Side chains at the interface of a nanobody and a DUF4186 domain-containing protein

A methionine, the next-to-last residue of the target sequence, lies at the heart of this binding site, with its flexible, hydrophobic side chain surrounded by binder residues. The target is a DUF4186 domain-containing protein, possibly just one domain of it, and the binder is a nanobody. All structures and binding effects here are computed, and none comes from an experiment.

Target sequence: MSDYRKYKEIYKKLIKSKFRAKFQLNKQNKEYINDKGIDKIQTHAFEFLNTRIKPDFIKNDGKQTYMKGHPVFIAQHATATCCRECIEKWHDFPKNRELNDKEIEYLVGPIMFWINIQMMD

Starting nanobody: EVQLVESGGGLVQPGGSLRLSCAASGFIIKDHRVSWVRQAPGKGLEWIGRIGKDGSTWYNPSLKSLVTISRDNSKNTLYLQMNSLRAEDTATYYCARLGKKNRTKIYWGQGTTVTVSS

The two are predicted to dock like this:
């Protein structure tokens, strides 16, 4: 079974949410992604998750991911990877402990899938 | 009914070249942005590039030197030319487009597999 089916099923669930489905990349976001390269954007996603999401204590959980700016921030809101409450609800990783490296790798998957779909537009 | 059918995949040696085809039916290919994407085994989706309605192309910068997207409107067919293939280019290759009104809808082909191996 191809890995794209797993990401396609997660994507289908996310676009049923009015809040998640409203997010999209604008022209400036797509130009930034092309200038940096998609591989670099994936590196940024790992960095942001490791620094802002991974810890077991996050001051002001629910506000640690900006709603605009870097394309990864927008993707995090679209994929419910923007805060520990969202991650627990949508991806079943508990909010009461530090995320491990495999969980971070998992969460980067939906983010990058969503970004690659946006680049098709 | 919108359909996309990829073909032309196979086994190729490193350094080789390959041209993939995507036959479209149920829509006119020149009226849409259509993309090539790929997925290597165990890896995430990677956007390769797109061709727009006016024939302009836009590529993933990491692949730009290796690929060329073109189309033949009379055959309603999209092409991906790949050169200087490497083992890391082993993947299933898909053509895809988004829905015209519902931009969250994705139309995919079944894919064609390219294996780059000695």
């Amino acid at each position: 079974m191809s890995d794209y089916r797993k990401y396609k099923e997660i994507y289908k669930k996310l676009i049923k949410s009015k809040f998640r489905a409203k997010f999209q990349l604008n022209k400036q976001n797509k130009e930034y992604i092309n200038d940096k390269g998609i591989d670099k954007i994936q590196t940024h996603a790992f960095e942001f998750l490791n620094t802002r999401i991974k810890p077991d204590f996050i001051k002001n959980d629910g506000k640690q991911t900006y709603m605009k700016g870097h394309p990864v921030f927008i993707a995090q809101h679209a994929t419910a990877t923007c805060c520990r409450e969202c991650i627990e609800k949508w991806h079943d990783f508990p909010k009461n402990r530090e995320l491990n490296d495999k969980e971070i790798e998992y969460l980067v998957g939906p983010i990058m899938f969503w970004i690659n779909i946006q680049m098709m537009d | 009914e919108v359909q996309l059918v990829e073909s032309g995949g196979g086994l190729v040696q490193p350094g080789g070249s390959l041209r993939l085809s995507c036959a479209a039916s149920g829509f006119i290919i020149k009226d849409h942005r259509v993309s090539w994407v790929r997925q290597a085994p165990g890896k995430g989706l990677e956007w390769i590039g797109r061709i727009g309605k006016d024939g302009s192309t836009w590529y993933n910068p990491s692949l730009k030197s290796l690929v060329t997207i073109s189309r033949d409107n009379s055959k309603n067919t999209l092409y991906l030319q790949m050169n200087s293939l490497r083992a890391e280019d082993t993947a299933t290759y898909y053509c895809a487009r988004l829905g015209k009104k519902n931009r969250t809808k994705i139309y995919w082909g079944q894919g064609t597999t390219v294996t780059v191996s000695s």

Residues are numbered sequentially along each chain, without an antibody numbering scheme. In the starting model, target Met120 touches binder Ser35, Val37, Trp47, Ala96 and Leu98, while its neighbour Asp121 forms a salt bridge with binder Arg103. The nanobody uses its framework as well as its variable loops, CDR1, CDR2 and CDR3: Leu45 lies against target Phe113 and Asn116, and Trp108 against target Lys8, Phe113 and Ile117. Every replacement is in the nanobody, and each mutant is made from, and compared with, the best design so far.

Ala96 to Leu, at the base of CDR3, is predicted to be harmful. Leucine touches target Met120 as alanine did, but the nanobody shifts. Hydrogen bonds from binder Arg33 to the backbone of target Asp121 and from the binder Trp47 backbone to target Asn116 disappear, and binder Gln39 stops packing against target Tyr4. The larger side chain probably fits only by displacing the binder.

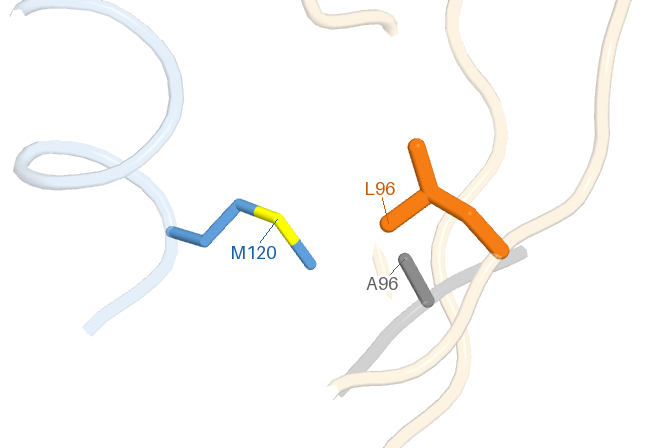
Ala96 to Leu, with the old side chain in gray, the new one in orange and target Met120 in blue. Each close-up shows one of several predicted models, with close polar atoms joined by dashes; the text counts only contacts that most of the models share.

Trp58 to Tyr, in CDR2, gives a predicted loss. Tryptophan rests against target Asn34, whereas tyrosine finds no lasting contact. Both are aromatic, but the smaller ring may not cover the surface that the indole reaches.

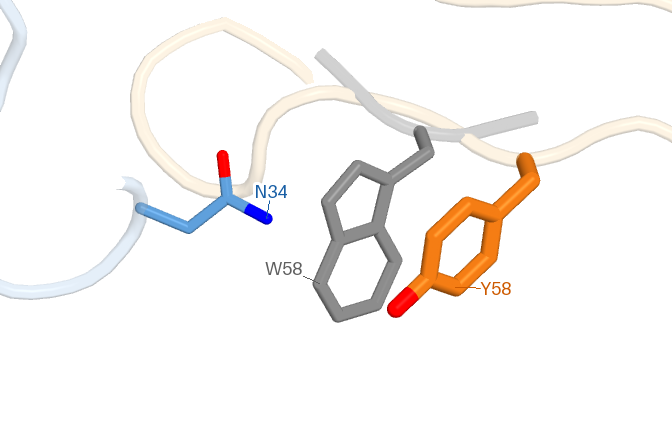
Trp58 to Tyr, shown with target Asn34.

Leu98 to Val, in CDR3, is predicted to destabilize the complex severely. Leucine lies against target Met120 and Asp121, and with valine the nanobody cannot be placed reliably on the target. There are no trustworthy new contacts to examine, but valine is shorter and branches closer to the backbone, so it may be unable to reproduce leucine's fit.

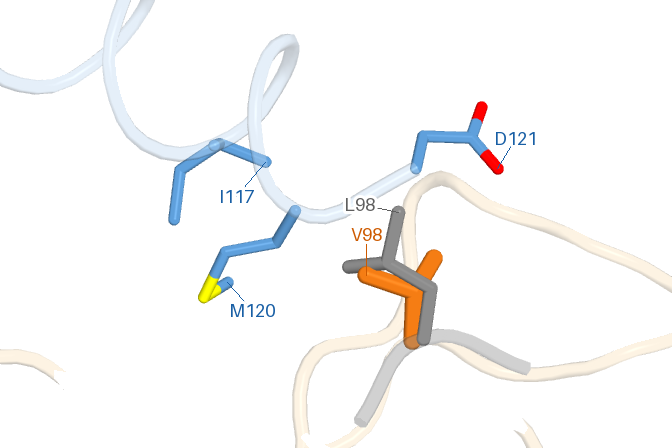
Leu98 to Val, shown with target Ile117, Met120 and Asp121.

Combining Trp58 to Tyr with Ala96 to Tyr brings a large predicted loss. The original residues touch target Asn34 and Met120 respectively, and the mutant has no dependable binding arrangement. The loss was milder with Tyr58 alone, which suggests that a bulky ring at position 96 adds to the damage, although Tyr96 is not tested separately.

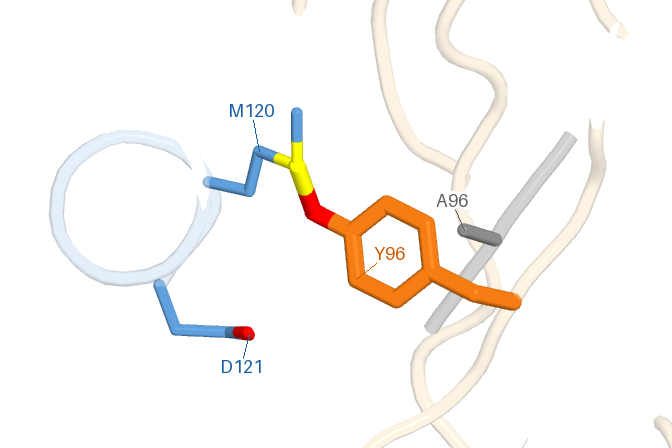
Ala96 to Tyr, shown with target Met120 and Asp121.

Ser35 to Phe, in CDR1, is predicted to be very harmful. The small serine sits directly against target Met120, and with phenylalanine the model settles on no convincing complex. Aromatic rings often pair well with methionine, but they need space, which this position appears to lack.

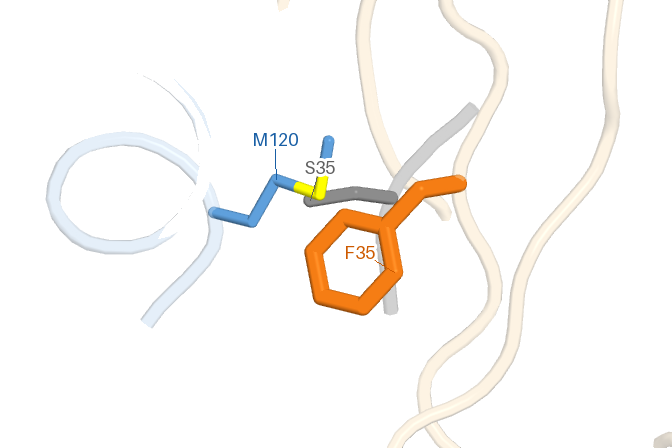
Ser35 to Phe, shown with target Met120.

With Arg33 to Lys, in CDR1, the nanobody is predicted to bind more tightly. Arginine lay against target Asp121 and hydrogen-bonded to its backbone, while lysine keeps the positive charge but only grazes target Met120 and Asp121. Elsewhere, binder Tyr94 gains a hydrogen bond to target Tyr4. That may contribute, but the local contacts do not explain the gain. This mutant becomes the best design so far, and Lys33 is carried forward.

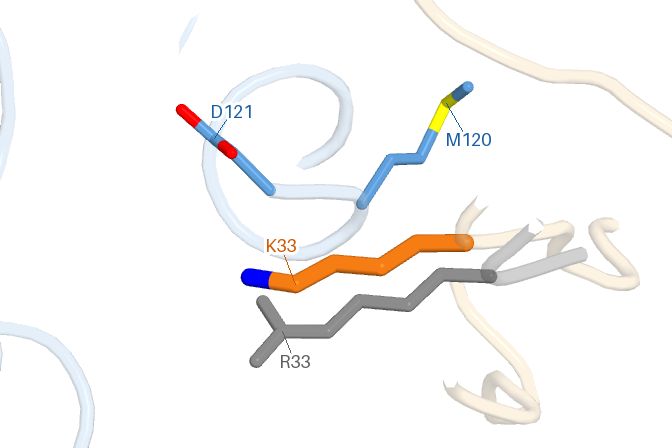
Arg33 to Lys, shown with target Met120 and Asp121.

Arg103 to Phe, in CDR3, is predicted to destabilize the complex. The salt bridge with target Asp121 gives way to packing against target Gln24, Ile117, Gln118 and Asp121. The binder's backbone hydrogen bond to target Tyr11 moves from position 104 to 103, and target Tyr4 gains contact with binder Trp108 while losing its hydrogen bond to binder Tyr94. The ring's broader contact apparently does not make up for the lost pairing of charges.

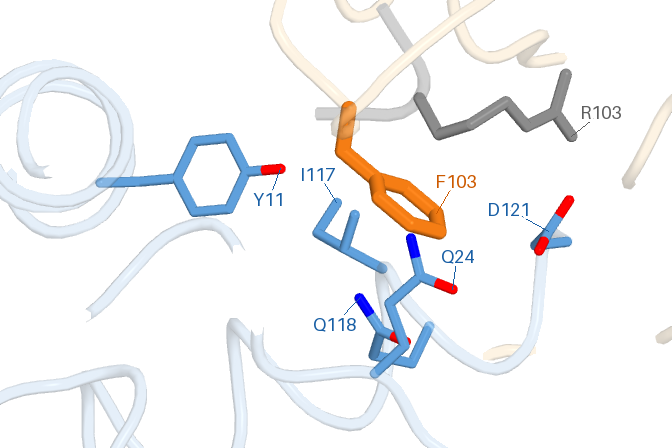
Arg103 to Phe, shown with target Tyr11, Gln24, Ile117, Gln118 and Asp121.

For Leu98 to Ile, the predicted loss is large. Isoleucine keeps the contact with target Met120 but loses the one with Asp121. At target Tyr4, contact with binder Trp108 again appears as the hydrogen bond from binder Tyr94 goes. Leucine and isoleucine have the same atoms, so shape is the likely issue: like valine, isoleucine branches at the first side-chain carbon, which seems to suit this position poorly.

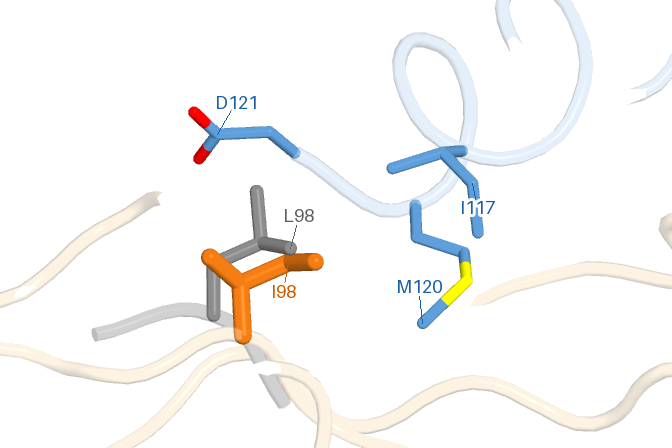
Leu98 to Ile, shown with target Ile117, Met120 and Asp121.

A mutant carrying both Leu98 to Ile and Thr104 to Tyr, in CDR3, is predicted to bind much more weakly. Ile98 again touches target Met120 without reaching Asp121. Tyr104 keeps threonine's contact with target Ile15 but lacks its backbone hydrogen bond to target Tyr11. Binder Gln39 and Tyr94 lose contacts with target Tyr4, while binder Trp108 picks up target Tyr4 and Met120. Ile98 produced a large loss by itself, so this pair says little about the tyrosine.

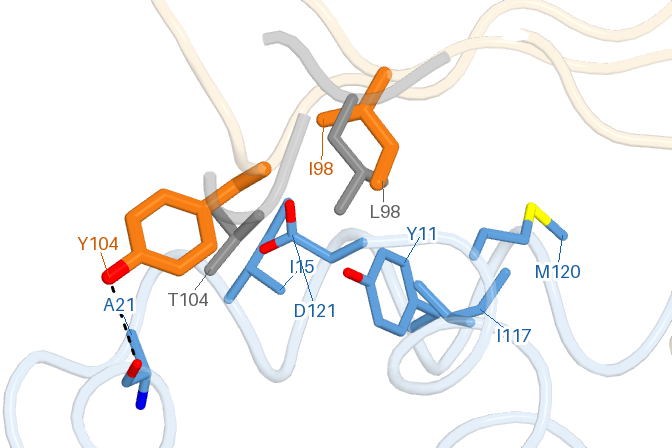
Thr104 to Tyr and Leu98 to Ile, shown with target Tyr11, Ile15, Ala21, Ile117, Met120 and Asp121.

Thr104 to Tyr on its own is predicted to be harmful in this design. The ring spreads over target Tyr11, Ile15 and Ala21, and the tyrosine hydrogen-bonds to the Ala21 backbone, but its own backbone no longer bonds to Tyr11. Binder Arg50 gains a hydrogen bond to the target Asp121 backbone while coming close to the similarly charged target Lys30, and binder Tyr94 loses its bond to target Tyr4. The lost bonds and the repulsion plausibly outweigh the added packing.

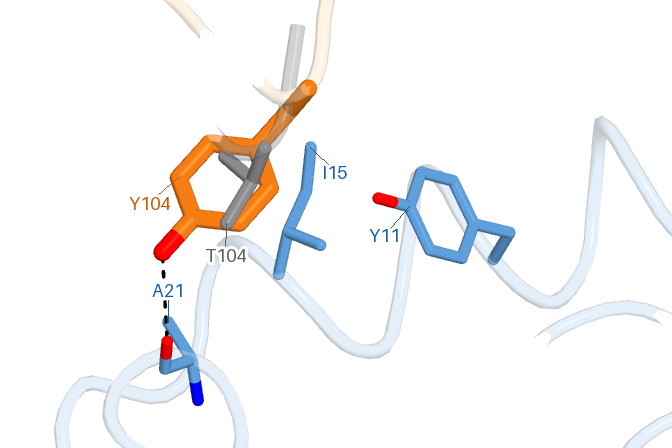
Thr104 to Tyr, shown with target Tyr11, Ile15 and Ala21.

Arg97 to Ile, in CDR3, is predicted to destabilize the complex greatly. Arginine only brushes target Met120, yet with isoleucine no reliable bound arrangement emerges. Direct contacts do not account for this, and the arginine may instead help hold CDR3 in shape.

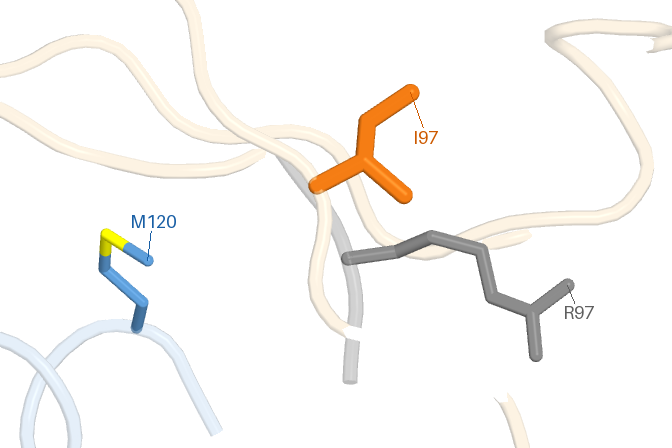
Arg97 to Ile, shown with target Met120.

Arg50 to Asn in CDR2, together with Asn102 to Lys in CDR3, yields a predicted gain. Asn50 preserves arginine's hydrogen bond to the backbone of target Met119 and adds packing against Met120, while neither residue at position 102 touches the target consistently. Binder Lys33 now rests against target Asp121. The hydrogen bond from binder Tyr94 to target Tyr4 disappears, so it seems dispensable. The contacts point toward Asn50, but this mutant cannot separate the two replacements. Both are carried forward in the best design so far.

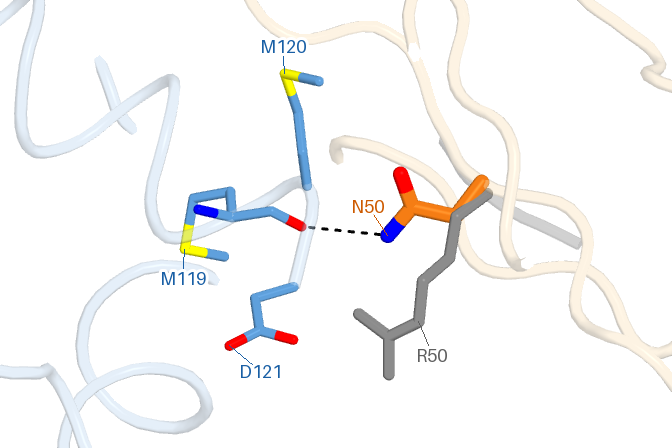
Arg50 to Asn, shown with target Met119, Met120 and Asp121.

Pairing Lys33 to Gln with Ile106 to Tyr, in CDR3, is predicted to be very harmful. Beforehand, Lys33 touches target Asp121, and Ile106 lies against target Tyr11 and Ile117. Afterward, the binder's position is too uncertain to read contacts from. Removing a positive charge near an aspartate could be responsible, as could forcing a large ring into a compact hydrophobic patch.

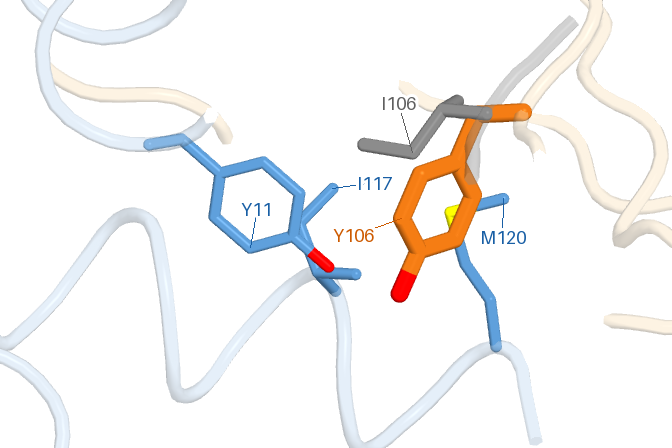
Ile106 to Tyr, with the mutant laid onto the earlier design's pose, shown with target Tyr11, Ile117 and Met120.

Asn50 to Arg, which restores the starting residue while leaving Lys102 in place, produces a large predicted loss. Arginine still hydrogen-bonds to the target Met119 backbone but does not pack against Met120. Binder Trp47 loses its own hydrogen bond to that backbone, although binder Trp58 gains contact with target Asn34. This comparison isolates position 50 and supports crediting Asn50 for the earlier gain. Its short amide probably supplies the hydrogen bond while letting the neighbouring side chains fit closely.

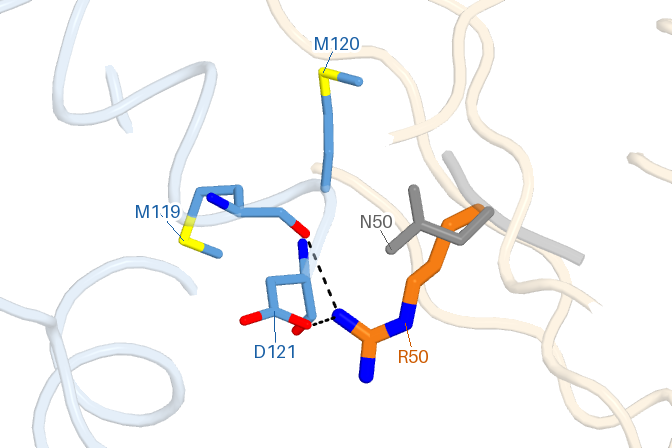
Asn50 to Arg, shown with target Met119, Met120 and Asp121.

When Arg97 to Ile is made in the design containing Asn50 and Lys102, the nanobody is predicted to bind far more weakly. The faint contact with target Met120 vanishes, binder Gln39 no longer packs against target Tyr4, and binder Trp47 loses its hydrogen bond to the target Met119 backbone. These changes elsewhere in the interface fit an indirect, structural role for Arg97.

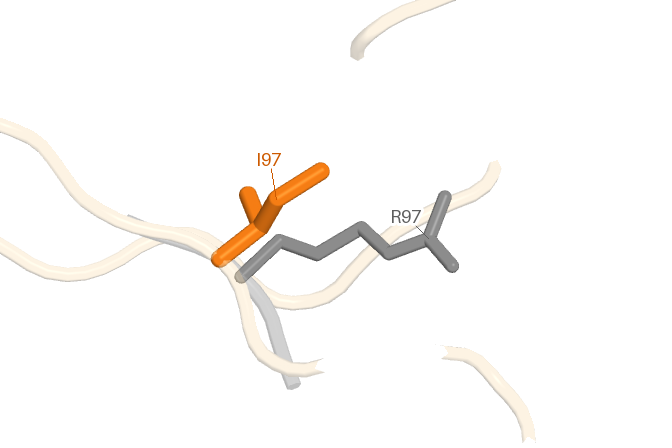
Arg97 to Ile, with no target residue near enough to be drawn.

Ser35 to Leu is predicted to destabilize the complex strongly. Leucine still touches target Met120, but the nanobody moves. Binder Lys33 loses contact with target Asp121, binder Val37 with target Met120, and the binder Leu45 backbone no longer bonds to target Asn116. A new salt bridge from binder Lys43 to target Glu105 and contact between binder Ile106 and target Phe113 do not appear to compensate. As with phenylalanine, excess bulk is the likely cause.

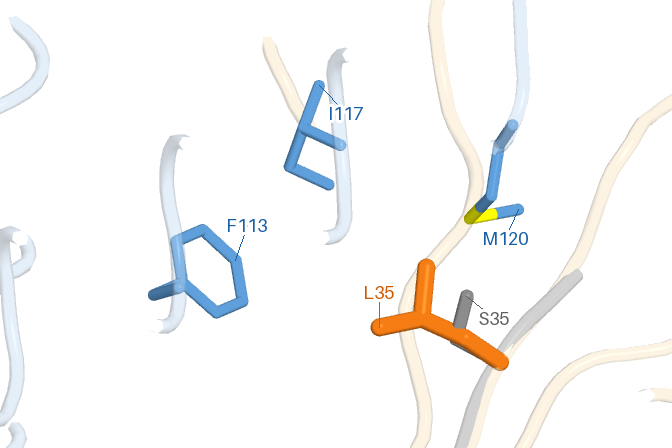
Ser35 to Leu, with the old binder laid onto the new pose, shown with target Phe113, Ile117 and Met120.

Ser35 to Val with Ile106 to Val results in a large predicted loss. Ser35 had touched target Met120, and Ile106 target Tyr11 and Ile117, but the mutant yields no credible bound structure. Valine adds a branch at position 35 and shortens the side chain at position 106, so crowding, lost packing or both could be involved.

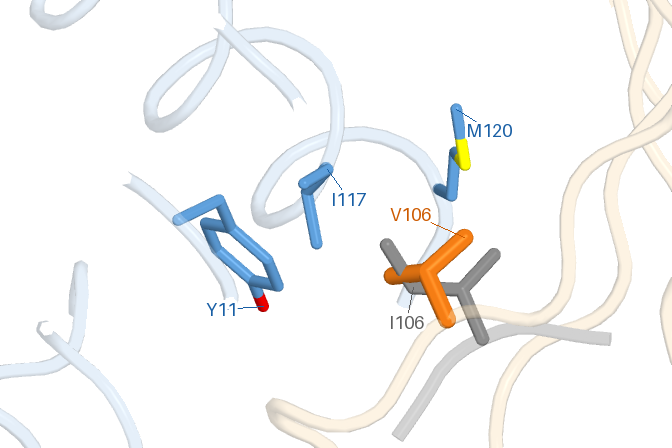
Ile106 to Val, shown with target Tyr11, Ile117 and Met120.

Asn50 to Ile is predicted to be highly harmful. Isoleucine retains contact with target Met120, but its side chain cannot hydrogen-bond to the Met119 backbone. Binder Trp47 also loses its bond to that backbone and its packing against Met120. Binder Leu98 gains contact with target Ile117, and binder Glu46 approaches the similarly charged target Asp39. Even beside two hydrophobic methionines, the target's backbone seems to need a polar partner.

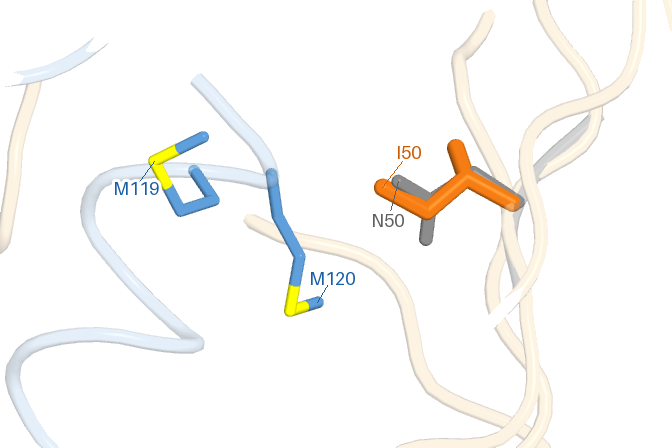
Asn50 to Ile, with the old binder laid onto the new pose, shown with target Met119 and Met120.

Thr104 to Tyr, now made alongside Asn50 and Lys102, is predicted to stabilize the complex. Tyrosine keeps both the backbone hydrogen bond to target Tyr11 and the contact with target Ile15, and it extends to target Ala21. Elsewhere, binder Trp47 gives up its packing against target Asn116. In the earlier design, the same replacement cost the Tyr11 bond and brought binder Arg50 near target Lys30. Here the ring adds contact without either penalty, which may explain the reversal. Tyr104 is kept.

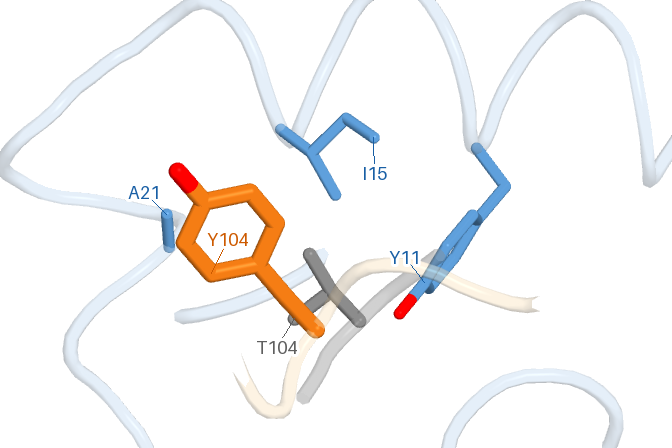
Thr104 to Tyr, shown with target Tyr11, Ile15 and Ala21.

That mutant is the best design overall. It carries Arg33 to Lys, Arg50 to Asn, Asn102 to Lys and Thr104 to Tyr. Its interface is modelled with confidence, and it is predicted to bind much more tightly than the starting nanobody.

Final nanobody: EVQLVESGGGLVQPGGSLRLSCAASGFIIKDHKVSWVRQAPGKGLEWIGNIGKDGSTWYNPSLKSLVTISRDNSKNTLYLQMNSLRAEDTATYYCARLGKKKRYKIYWGQGTTVTVSS

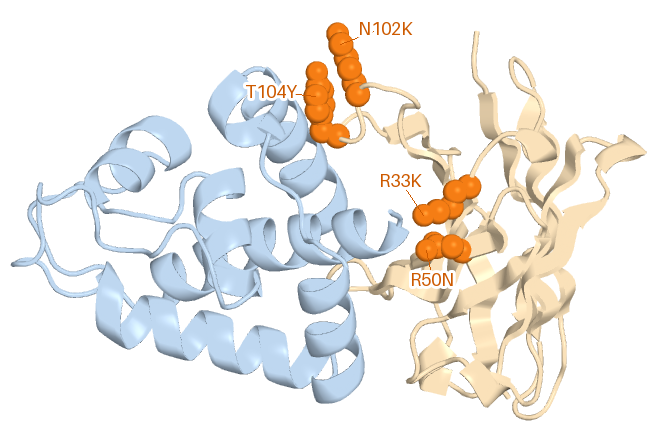
The whole final complex, with the target in pale blue, the binder in pale orange and the side chains that differ from the start as orange spheres.

The predictions favor a binder that fits closely around target Met120 without crowding it. That means small side chains at binder positions 35 and 96, leucine at 98, and a short hydrogen-bonding residue, asparagine, at 50 to meet the target Met119 backbone. Near target Asp121, they favor arginine at binder position 103 for the salt bridge and lysine over arginine at 33. Binder Arg97 is preferred to isoleucine despite its scant contact, whereas Lys102 has no demonstrated benefit of its own.

Around this core, binder Ile106 covers target Tyr11 and Ile117, and the framework residues Val37, Gln39, Leu45, Trp47, Tyr94 and Trp108 supply much of the remaining modelled interface, though none of these is tested alone. Tyrosine is favored at binder position 104 in the design where its backbone stays bonded to target Tyr11. The predictions argue against bulk at positions 35 and 96, valine or isoleucine at 98, arginine or isoleucine at 50, a smaller ring at 58, and extra packing that comes at the expense of the salt bridge to target Asp121 or the hydrogen bond to target Tyr11.